Side-chain substitutions in a minibinder against a tetratricopeptide repeat-containing protein

The site on this Bradyrhizobium yuanmingense protein mixes aromatic rings and prolines with polar side chains and exposed backbone groups. A binder must cover the nonpolar surface without leaving buried polar groups unpaired. All structures and effects on binding are computational predictions, not measurements.

Target sequence: MLSPRDPFNYNAMLGLALAYHNAGKHADAAEWADKAVRAFPPFFFVGLGQAILCYVGAGRMDDARRLMTECLRQAPQWSRSTAVPPPWVSSPQLGAELMEAFVKAGLPD

Starting binder, an 81-residue helical design: SKSEYQLKINKIQEEYGKVVSDENLSLEEKIEKIKELLEKMKNIMKNAEGYPEEEKENGKLYYEFVKSDLAQYEKIDEKSQ

In silico complex, binder last:
Amino acid sequence: MLSPRDPFNYNAMLGLALAYHNAGKHADAAEWADKAVRAFPPFFFVGLGQAILCYVGAGRMDDARRLMTECLRQAPQWSRSTAVPPPWVSSPQLGAELMEAFVKAGLPD
Amino acid sequence: SKSEYQLKINKIQEEYGKVVSDENLSLEEKIEKIKELLEKMKNIMKNAEGYPEEEKENGKLYYEFVKSDLAQYEKIDEKSQ
């Protein structure tokens, strides 16, 4: 069994969360986001962005805001105008959805 | 040995966490240290022949994540100039 701290392991959990989110299965997406967040998420606001998206999709706004607060603690100057699309954003539509989720979670202008 | 690759990647993960969480580092200092870590990872991946494919894929995925985080920091820095 791979260690919970193994990047492959938590990346796989985030991948499942995103796949469930894209399929509209928001409760499952949030469950996998929970697992990824518990598995020792080093600061990868690119990776935490997947979890934030999944939490927003599931209506779990307290969890989404908590993760955004952590992102902003580690990068206080981060804002909408400085956001760069993560590599897992496969379409402009997903990119727009992600930015909307970040704003809902508290990403400043 | 086969596990040496994963141990090196794990050390990079620990160092990265310390860098981004360090309240005494400026944005510019974080960027420079993250670039140094990316170079270390590139060297580790170049010398990964013989290690399990799962470990090599893990290192590559982590490298891409850190590189994407760096792009976010660099965009912030660019706007601050």
């Amino acid at each position: 069994m791979l260690s919970p701290r193994d990047p492959f392991n938590y990346n796989a959990m985030l991948g499942l969360a995103l796949a469930y989110h894209n399929a509209g299965k928001h409760a499952d997406a949030a469950e996998w986001a929970d697992k990824a967040v518990r598995a020792f998420p080093p600061f990868f606001f690119v990776g935490l962005g997947q979890a934030i998206l999944c939490y927003v999709g599931a209506g779990r706004m307290d969890d989404a805001r908590r993760l955004m607060t952590e992102c902003l603690r580690q990068a206080p100057q981060w804002s909408r105008s400085t956001a760069v699309p993560p590599p897992w954003v496969s379409s402009p539509q997903l990119g727009a959805e992600l930015m909307e989720a970040f704003v809902k979670a508290g990403l400043p202008d | 040995s086969k596990s040496e690759y994963q141990l090196k990647i794990n050390k990079i993960q620990e160092e990265y966490g310390k860098v981004v969480s360090d309240e005494n580092l400026s944005l510019e200092e974080k960027i420079e240290k993250i670039k140094e870590l990316l170079e270390k990872m590139k060297n580790i991946m170049k010398n990964a022949e013989g290690y399990p494919e799962e470990e090599k894929e893990n290192g590559k995925l982590y490298y891409e994540f850190v590189k994407s985080d760096l792009a976010q920091y660099e965009k912030i820095d660019e706007k601050s100039q």

Substitutions are always in the binder. Each mutant is built on and compared with the template, the best design so far.

Mutant 1 combines L27Y, D69F and A71G. In helix 3, D69 lies against target F44 and F45 and hydrogen-bonds to the F45 and V46 backbone, while L27 and A71 graze target Q77 and V84. The predicted effect on binding is strongly unfavorable. No reliable pose emerges, possibly because phenylalanine cannot accept those bonds.

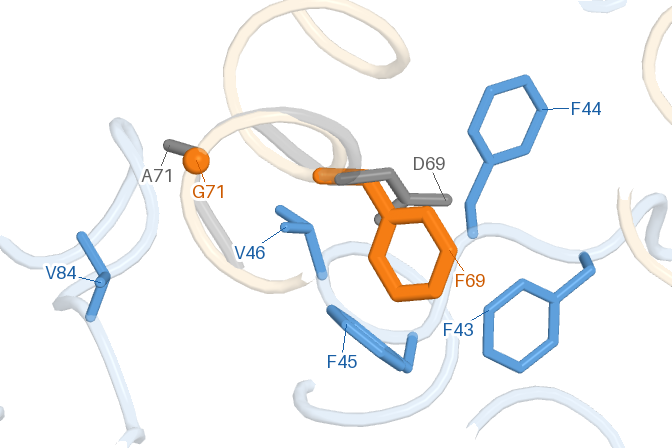
D69F and A71G overlaid on the earlier pose near target F44, F45 and V84, with old side chains gray, new ones orange and target residues blue. Throughout, dashed lines are the polar contacts of just the one model drawn; a bond that most other predictions lack is treated as absent in the text.

Mutant 2 combines L61E, Y62F and Q72Y in helix 3. L61 grazes target F8 and N11, Y62 contacts target P7 and F44, and Q72 touches target F45, A83 and V84, hydrogen-bonding to W78 and the V84 backbone. Predicted binding is stronger, and this becomes the template. E61 bonds to target N11, and F62 retains target F44. Y72 preserves glutamine's bonds while also covering target V46, W78 and P86. Both the polar pairing and the broader ring may contribute.

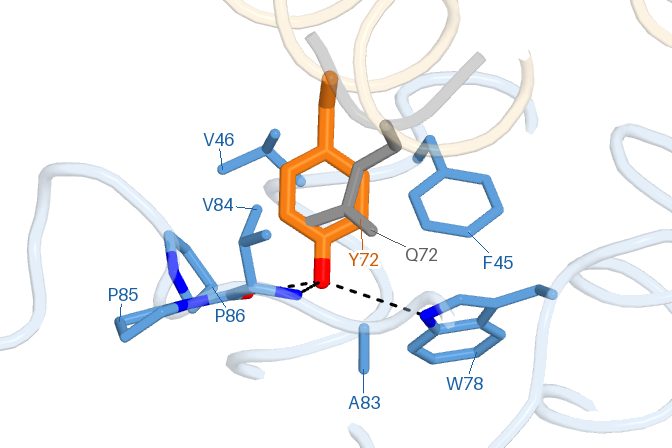
Q72Y among target F45, V46, W78, V84 and P86.

Mutant 3 carries Q13E, Y16N and D69N. Helix 1 residues Q13 and Y16 contact target P7 and F44, respectively, and D69 holds the target backbone. The binder is expected to bind less readily. N16 still meets target F44, but E13 leaves target P7 and N69 loses the backbone bonds, suggesting that an amide substitutes poorly for the carboxylate.

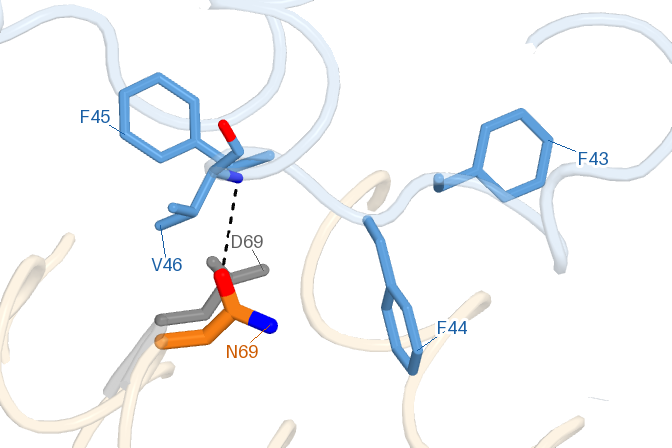
D69N beside target F44, F45 and V46.

Mutant 4 carries F65W, K75F and I76M in helix 3. F65 contacts target Y10, N11 and F44, K75 meets target V84, and I76 lies against target F45, Q77 and W78. These substitutions severely compromise predicted affinity. The binder finds no dependable placement, and crowding by tryptophan is one possible cause.

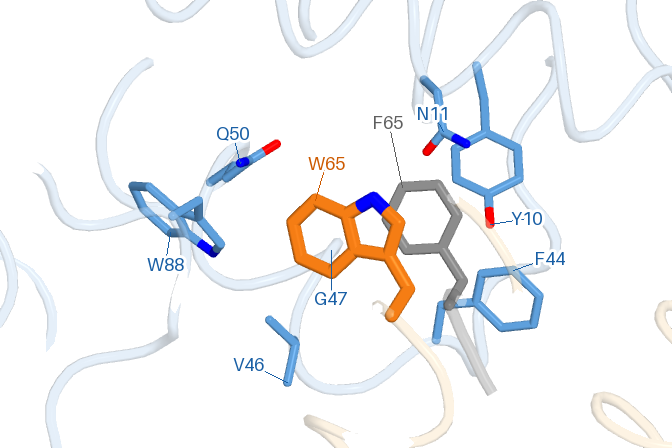
F65W near target Y10, N11 and F44.

Mutant 5 combines E23D, D69S and I76Q. Loop residue E23 forms a salt bridge with target R73, D69 bonds to the target backbone, and I76 adjoins target F45 and W78. The computed effect is very unfavorable. The pose is unresolved; shorter polar side chains may miss their partners, and glutamine may suit the aromatic patch poorly.

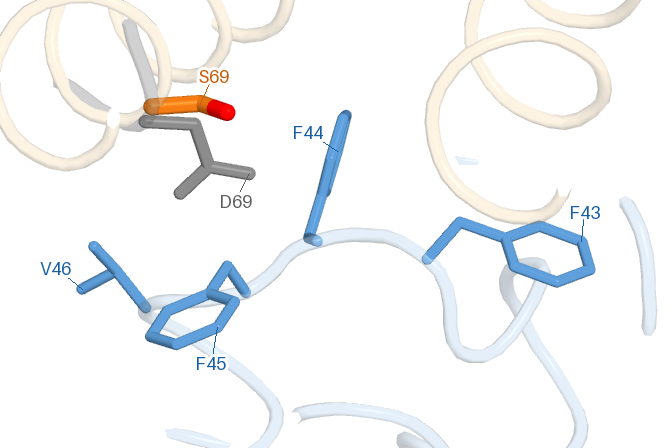
D69S superimposed on the earlier pose, near target F44, F45 and V46.

Mutant 6 introduces L27K, E54Q and F65Y. L27 touches target Q77, E54 brushes target F8, and F65 sits against target Y10, N11 and F44. Modelled binding is far weaker than the template's. No credible complex forms, perhaps because the added hydroxyl at 65 fits poorly.

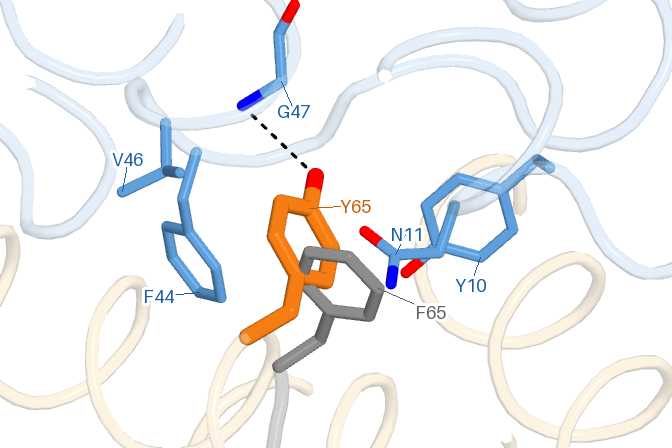
F65Y near target Y10, N11 and F44.

Mutant 7 introduces K2R, F65A and I76A. K2 has no persistent target contact, whereas F65 covers target Y10, N11 and F44, and I76 covers target F45, Q77 and W78. The binder is predicted to bind much less readily. Its placement is uncertain, plausibly because alanine offers neither much surface nor a polar group.

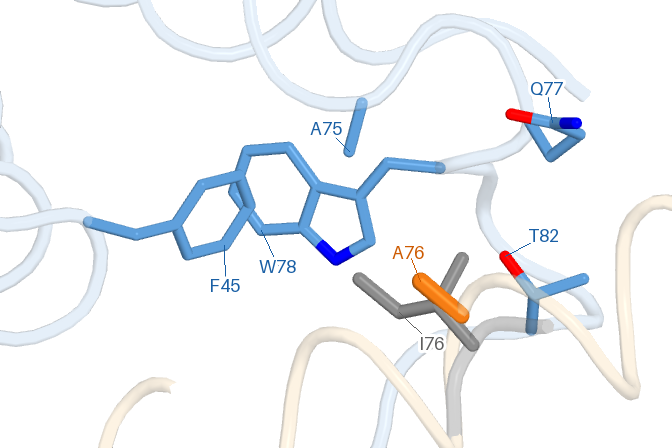
I76A overlaid on the earlier pose, near target F45, Q77 and W78.

Mutant 8 combines V20Y, K30L and Y72F. V20 contacts target F43 and Q74, K30 in helix 2 bonds to the target Q74 backbone, and Y72 bonds to target W78 and V84. The changes sharply reduce expected affinity. No pose is well supported. Removing the K30 amine and Y72 hydroxyl could be responsible, as could added bulk at 20.

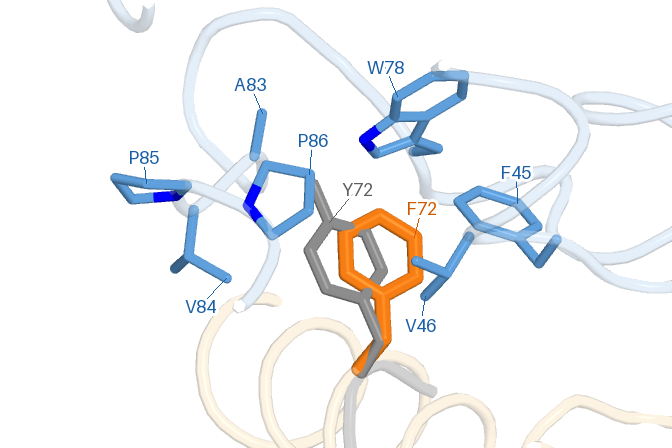
Y72F superimposed on the earlier pose, among target F45, W78 and V84.

Mutant 9 carries K30T, E61S and V66I. K30 bonds to the target Q74 backbone, E61 bonds to target N11, and V66 skims target F44. The predicted effect is strongly unfavorable. The model cannot settle on an arrangement, perhaps because threonine and serine are too short for those bonds.

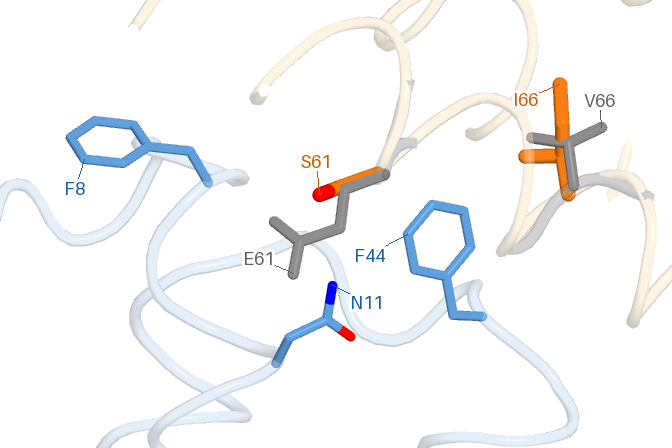
E61S and V66I overlaid on the earlier pose, near target F8, N11 and F44.

Mutant 10 carries Y73S alone. Y73, in helix 3, rests on target F45 and A75 and hydrogen-bonds to Q74. Computed binding is far weaker than the template's. No reliable pose remains, suggesting that a small hydroxyl-bearing side chain cannot replace the ring.

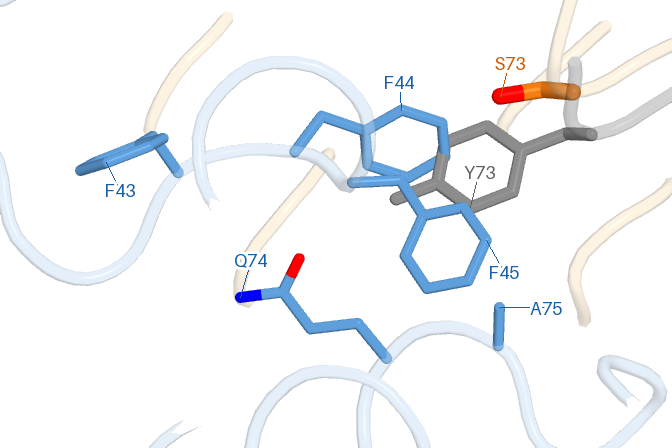
Y73S near target F45, Q74 and A75.

Mutant 11 combines L27F, N58K and K75F, at positions touching target Q77, F8 and V84, respectively. The binder is expected to bind less readily. F27 adds target A75, K58 forms a salt bridge with target D6, and F75 retains target V84. Y72 loses target V46, but the contacts do not clearly explain the decline.

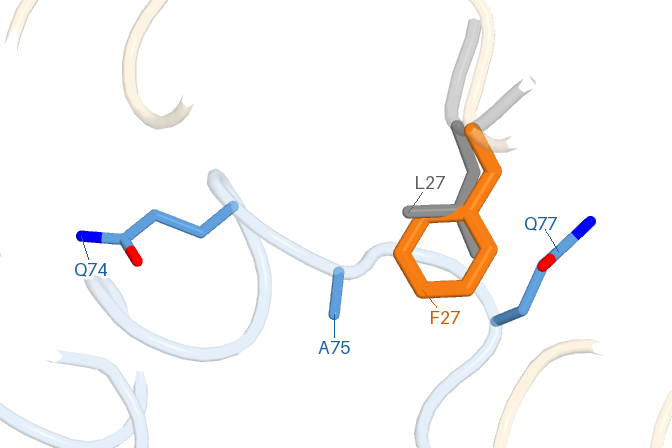
L27F beside target Q74, A75 and Q77.

Mutant 12 combines N47E, N58F and F65N. N47 has no lasting target contact, N58 meets target F8, and F65 contacts target Y10, N11 and F44. The substitutions boost predicted affinity and enter the template. E47 stays clear of the interface, F58 touches target P7, and N65 bonds to target N11 while retaining F44. Elsewhere, binder S21 gains a bond to target R73 as E23 loses its salt bridge. A compact amide may suit position 65 better than rings or alanine, though its contribution is not isolated.

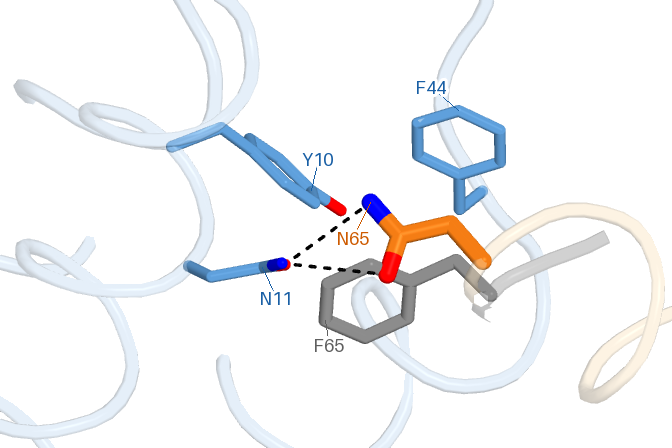
F65N beside target Y10, N11 and F44.

Mutant 13 introduces E61Q, V66S and S80Q. In this template E61 bonds to the target F8 backbone, V66 skims target F44, and S80 touches target Q77. The modelled effect is unfavorable. All keep their neighbors, but Q61 lacks the hydrogen bond, suggesting that glutamate is the better acceptor here.

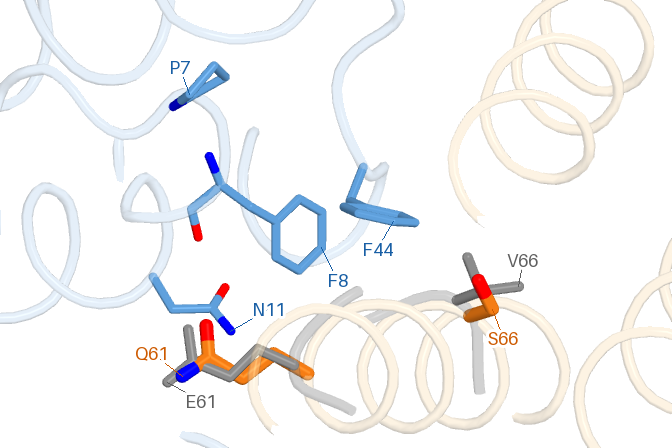
E61Q and V66S near target F8, N11 and F44.

Mutant 14 carries Y73F alone. Y73 contacts target F45 and A75, with a hydrogen bond to Q74. Predicted binding is stronger, making this the template. F73 keeps the nonpolar contacts without the bond. The ring thus appears to be what matters, and the hydroxyl may cost more to desolvate than its bond repays.

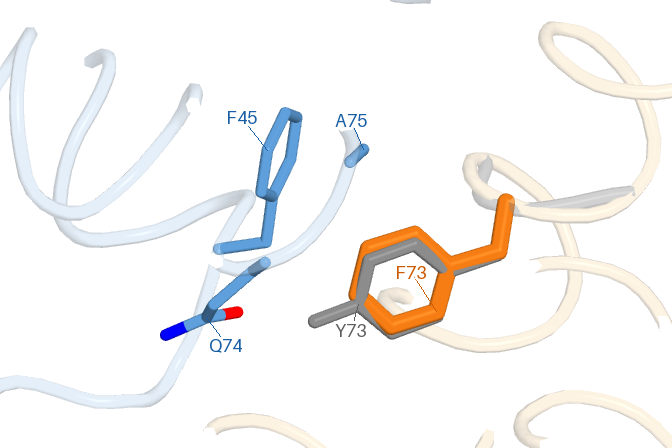
Y73F beside target F45, Q74 and A75.

Mutant 15 combines E54K, D69E and I76L. E54 now contacts target P4 and forms a salt bridge with R5, D69 bonds to the target backbone, and I76 meets target F45, Q77 and W78. The binder is predicted to bind much less readily. K54 disengages, L76 trades target F45 for T82, and E69 keeps the backbone bonds. Binder S21 also releases target R73. Charge reversal beside an arginine and altered packing are plausible causes.

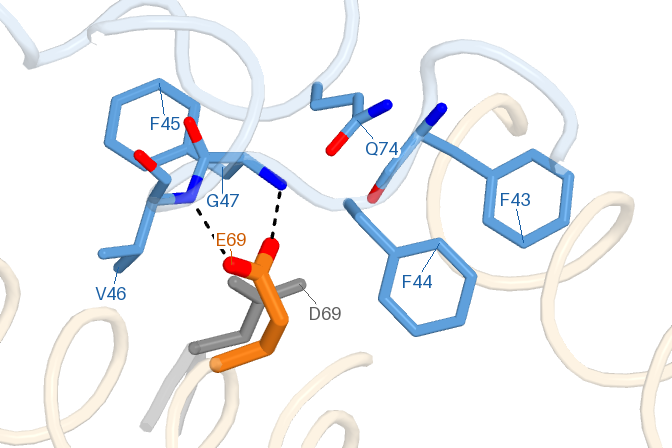
D69E near target F44, F45 and V46.

Mutant 16 carries N10S, E55Q and F58M. N10 brushes target M1, E55 target P4, and F58 target L2 and P4. The changes leave predicted affinity about the same, and the template is retained. S10 and Q55 make no stable contact and M58 grazes target P7, so these positions appear peripheral.

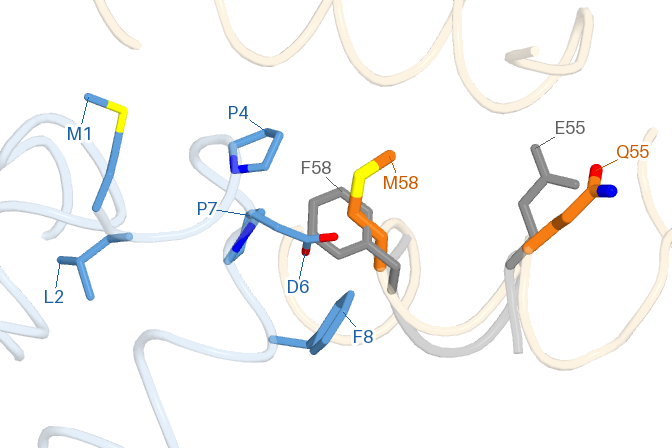
F58M and E55Q near target L2, P4 and P7.

Mutant 17 carries D69W alone. D69 adjoins target F44 and F45 and bonds to the F45 and V46 backbone. The computed effect is strongly unfavorable. No dependable pose is found. Despite the aromatic neighbors, this position probably needs a compact acceptor for backbone NH groups.

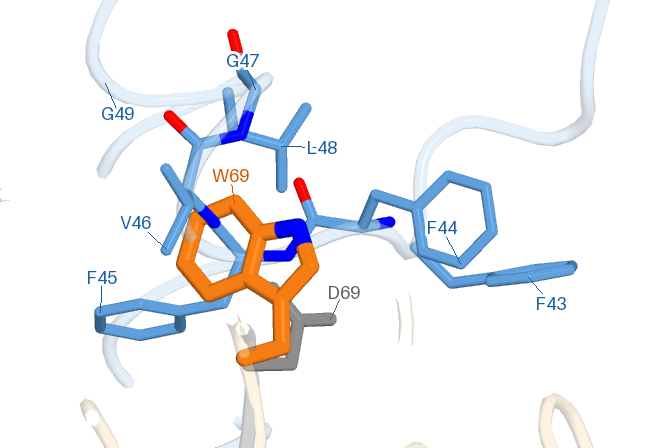
D69W superimposed on the earlier pose, near target F44, F45 and V46.

Mutant 18 combines Q6M, K30Q and F58M. Q6 has no persistent target contact, K30 bonds to the backbone of target R73 and Q74, and F58 grazes target L2 and P4. Expected binding is weaker than the template's. Both methionines reach target F8, but Q30 holds only target Q74, and binder S21 loses a bond to target R73. Since F58M was tolerated earlier, weakened pairing around that arginine seems the likelier cause.

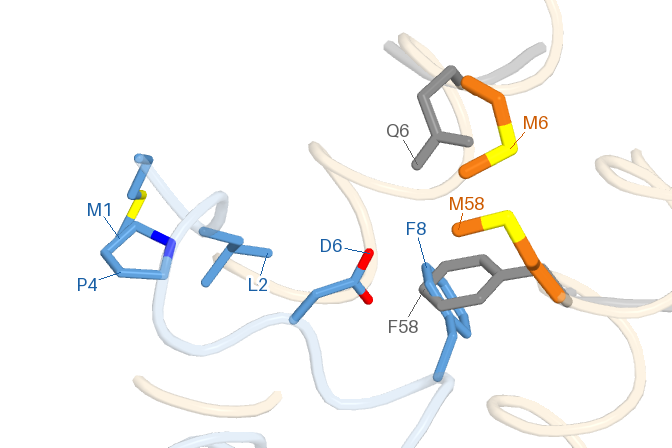
F58M and Q6M near target L2, P4 and F8.

Mutant 19 introduces L27I, F58V and F73T. L27 touches target Q77, F58 grazes target L2 and P4, and F73 covers target F45 and A75. The binder is predicted to bind far less readily. I27 retains its contact, while V58 and T73 disengage. As with serine, losing the ring at 73 is the probable explanation.

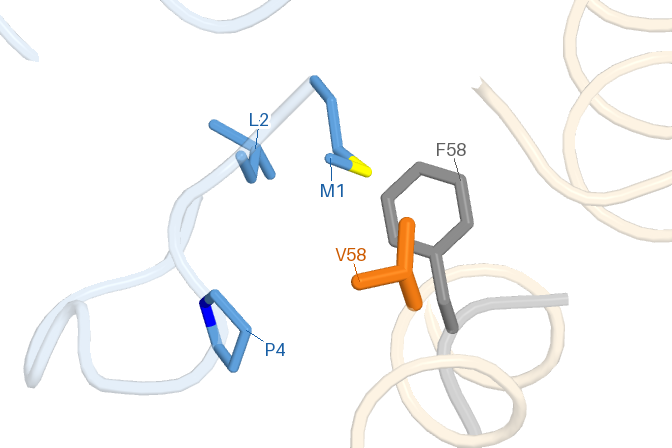
F58V near target M1, L2 and P4.

The best design overall is mutant 14, carrying N47E, N58F, L61E, Y62F, F65N, Q72Y and Y73F. Its modelled interface is confident, and its predicted binding is far better than that of the starting design.

Final sequence: SKSEYQLKINKIQEEYGKVVSDENLSLEEKIEKIKELLEKMKNIMKEAEGYPEEEKEFGKEFYENVKSDLAYFEKIDEKSQ

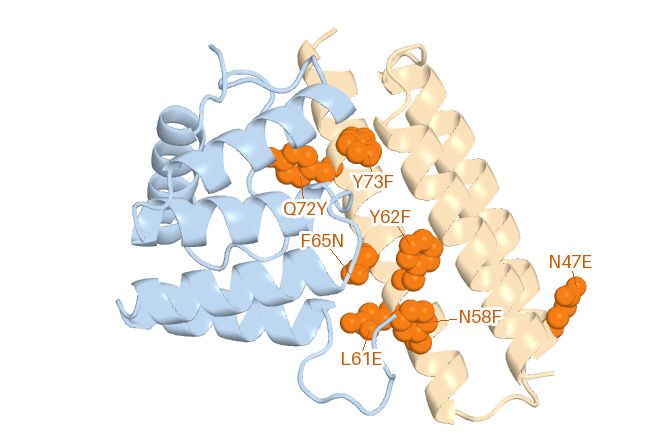
The final complex, with the target pale blue, the binder pale orange and side chains differing from the start shown as orange spheres.

The predictions favor an interface carried by helix 3. They support aspartate at 69 for the target F45 and V46 backbone, tyrosine at 72 against target W78, V84 and P86, and phenylalanine at 73 over target F45 and A75. Target N11 is paired with glutamate at 61 and asparagine at 65, while binder Y16 and F62 cover target F44. Isoleucine at 76, lysine at 30 for the target R73 and Q74 backbone, and glutamate at 54 opposite target R5 also appear worth keeping, although they were changed only in combination.

Single substitutions argue most directly against tryptophan at 69 and serine at 73. Grouped ones also discourage other replacements for D69, larger rings or alanine at 65, shortened polar side chains at 30 and 61, and positive charge at 54.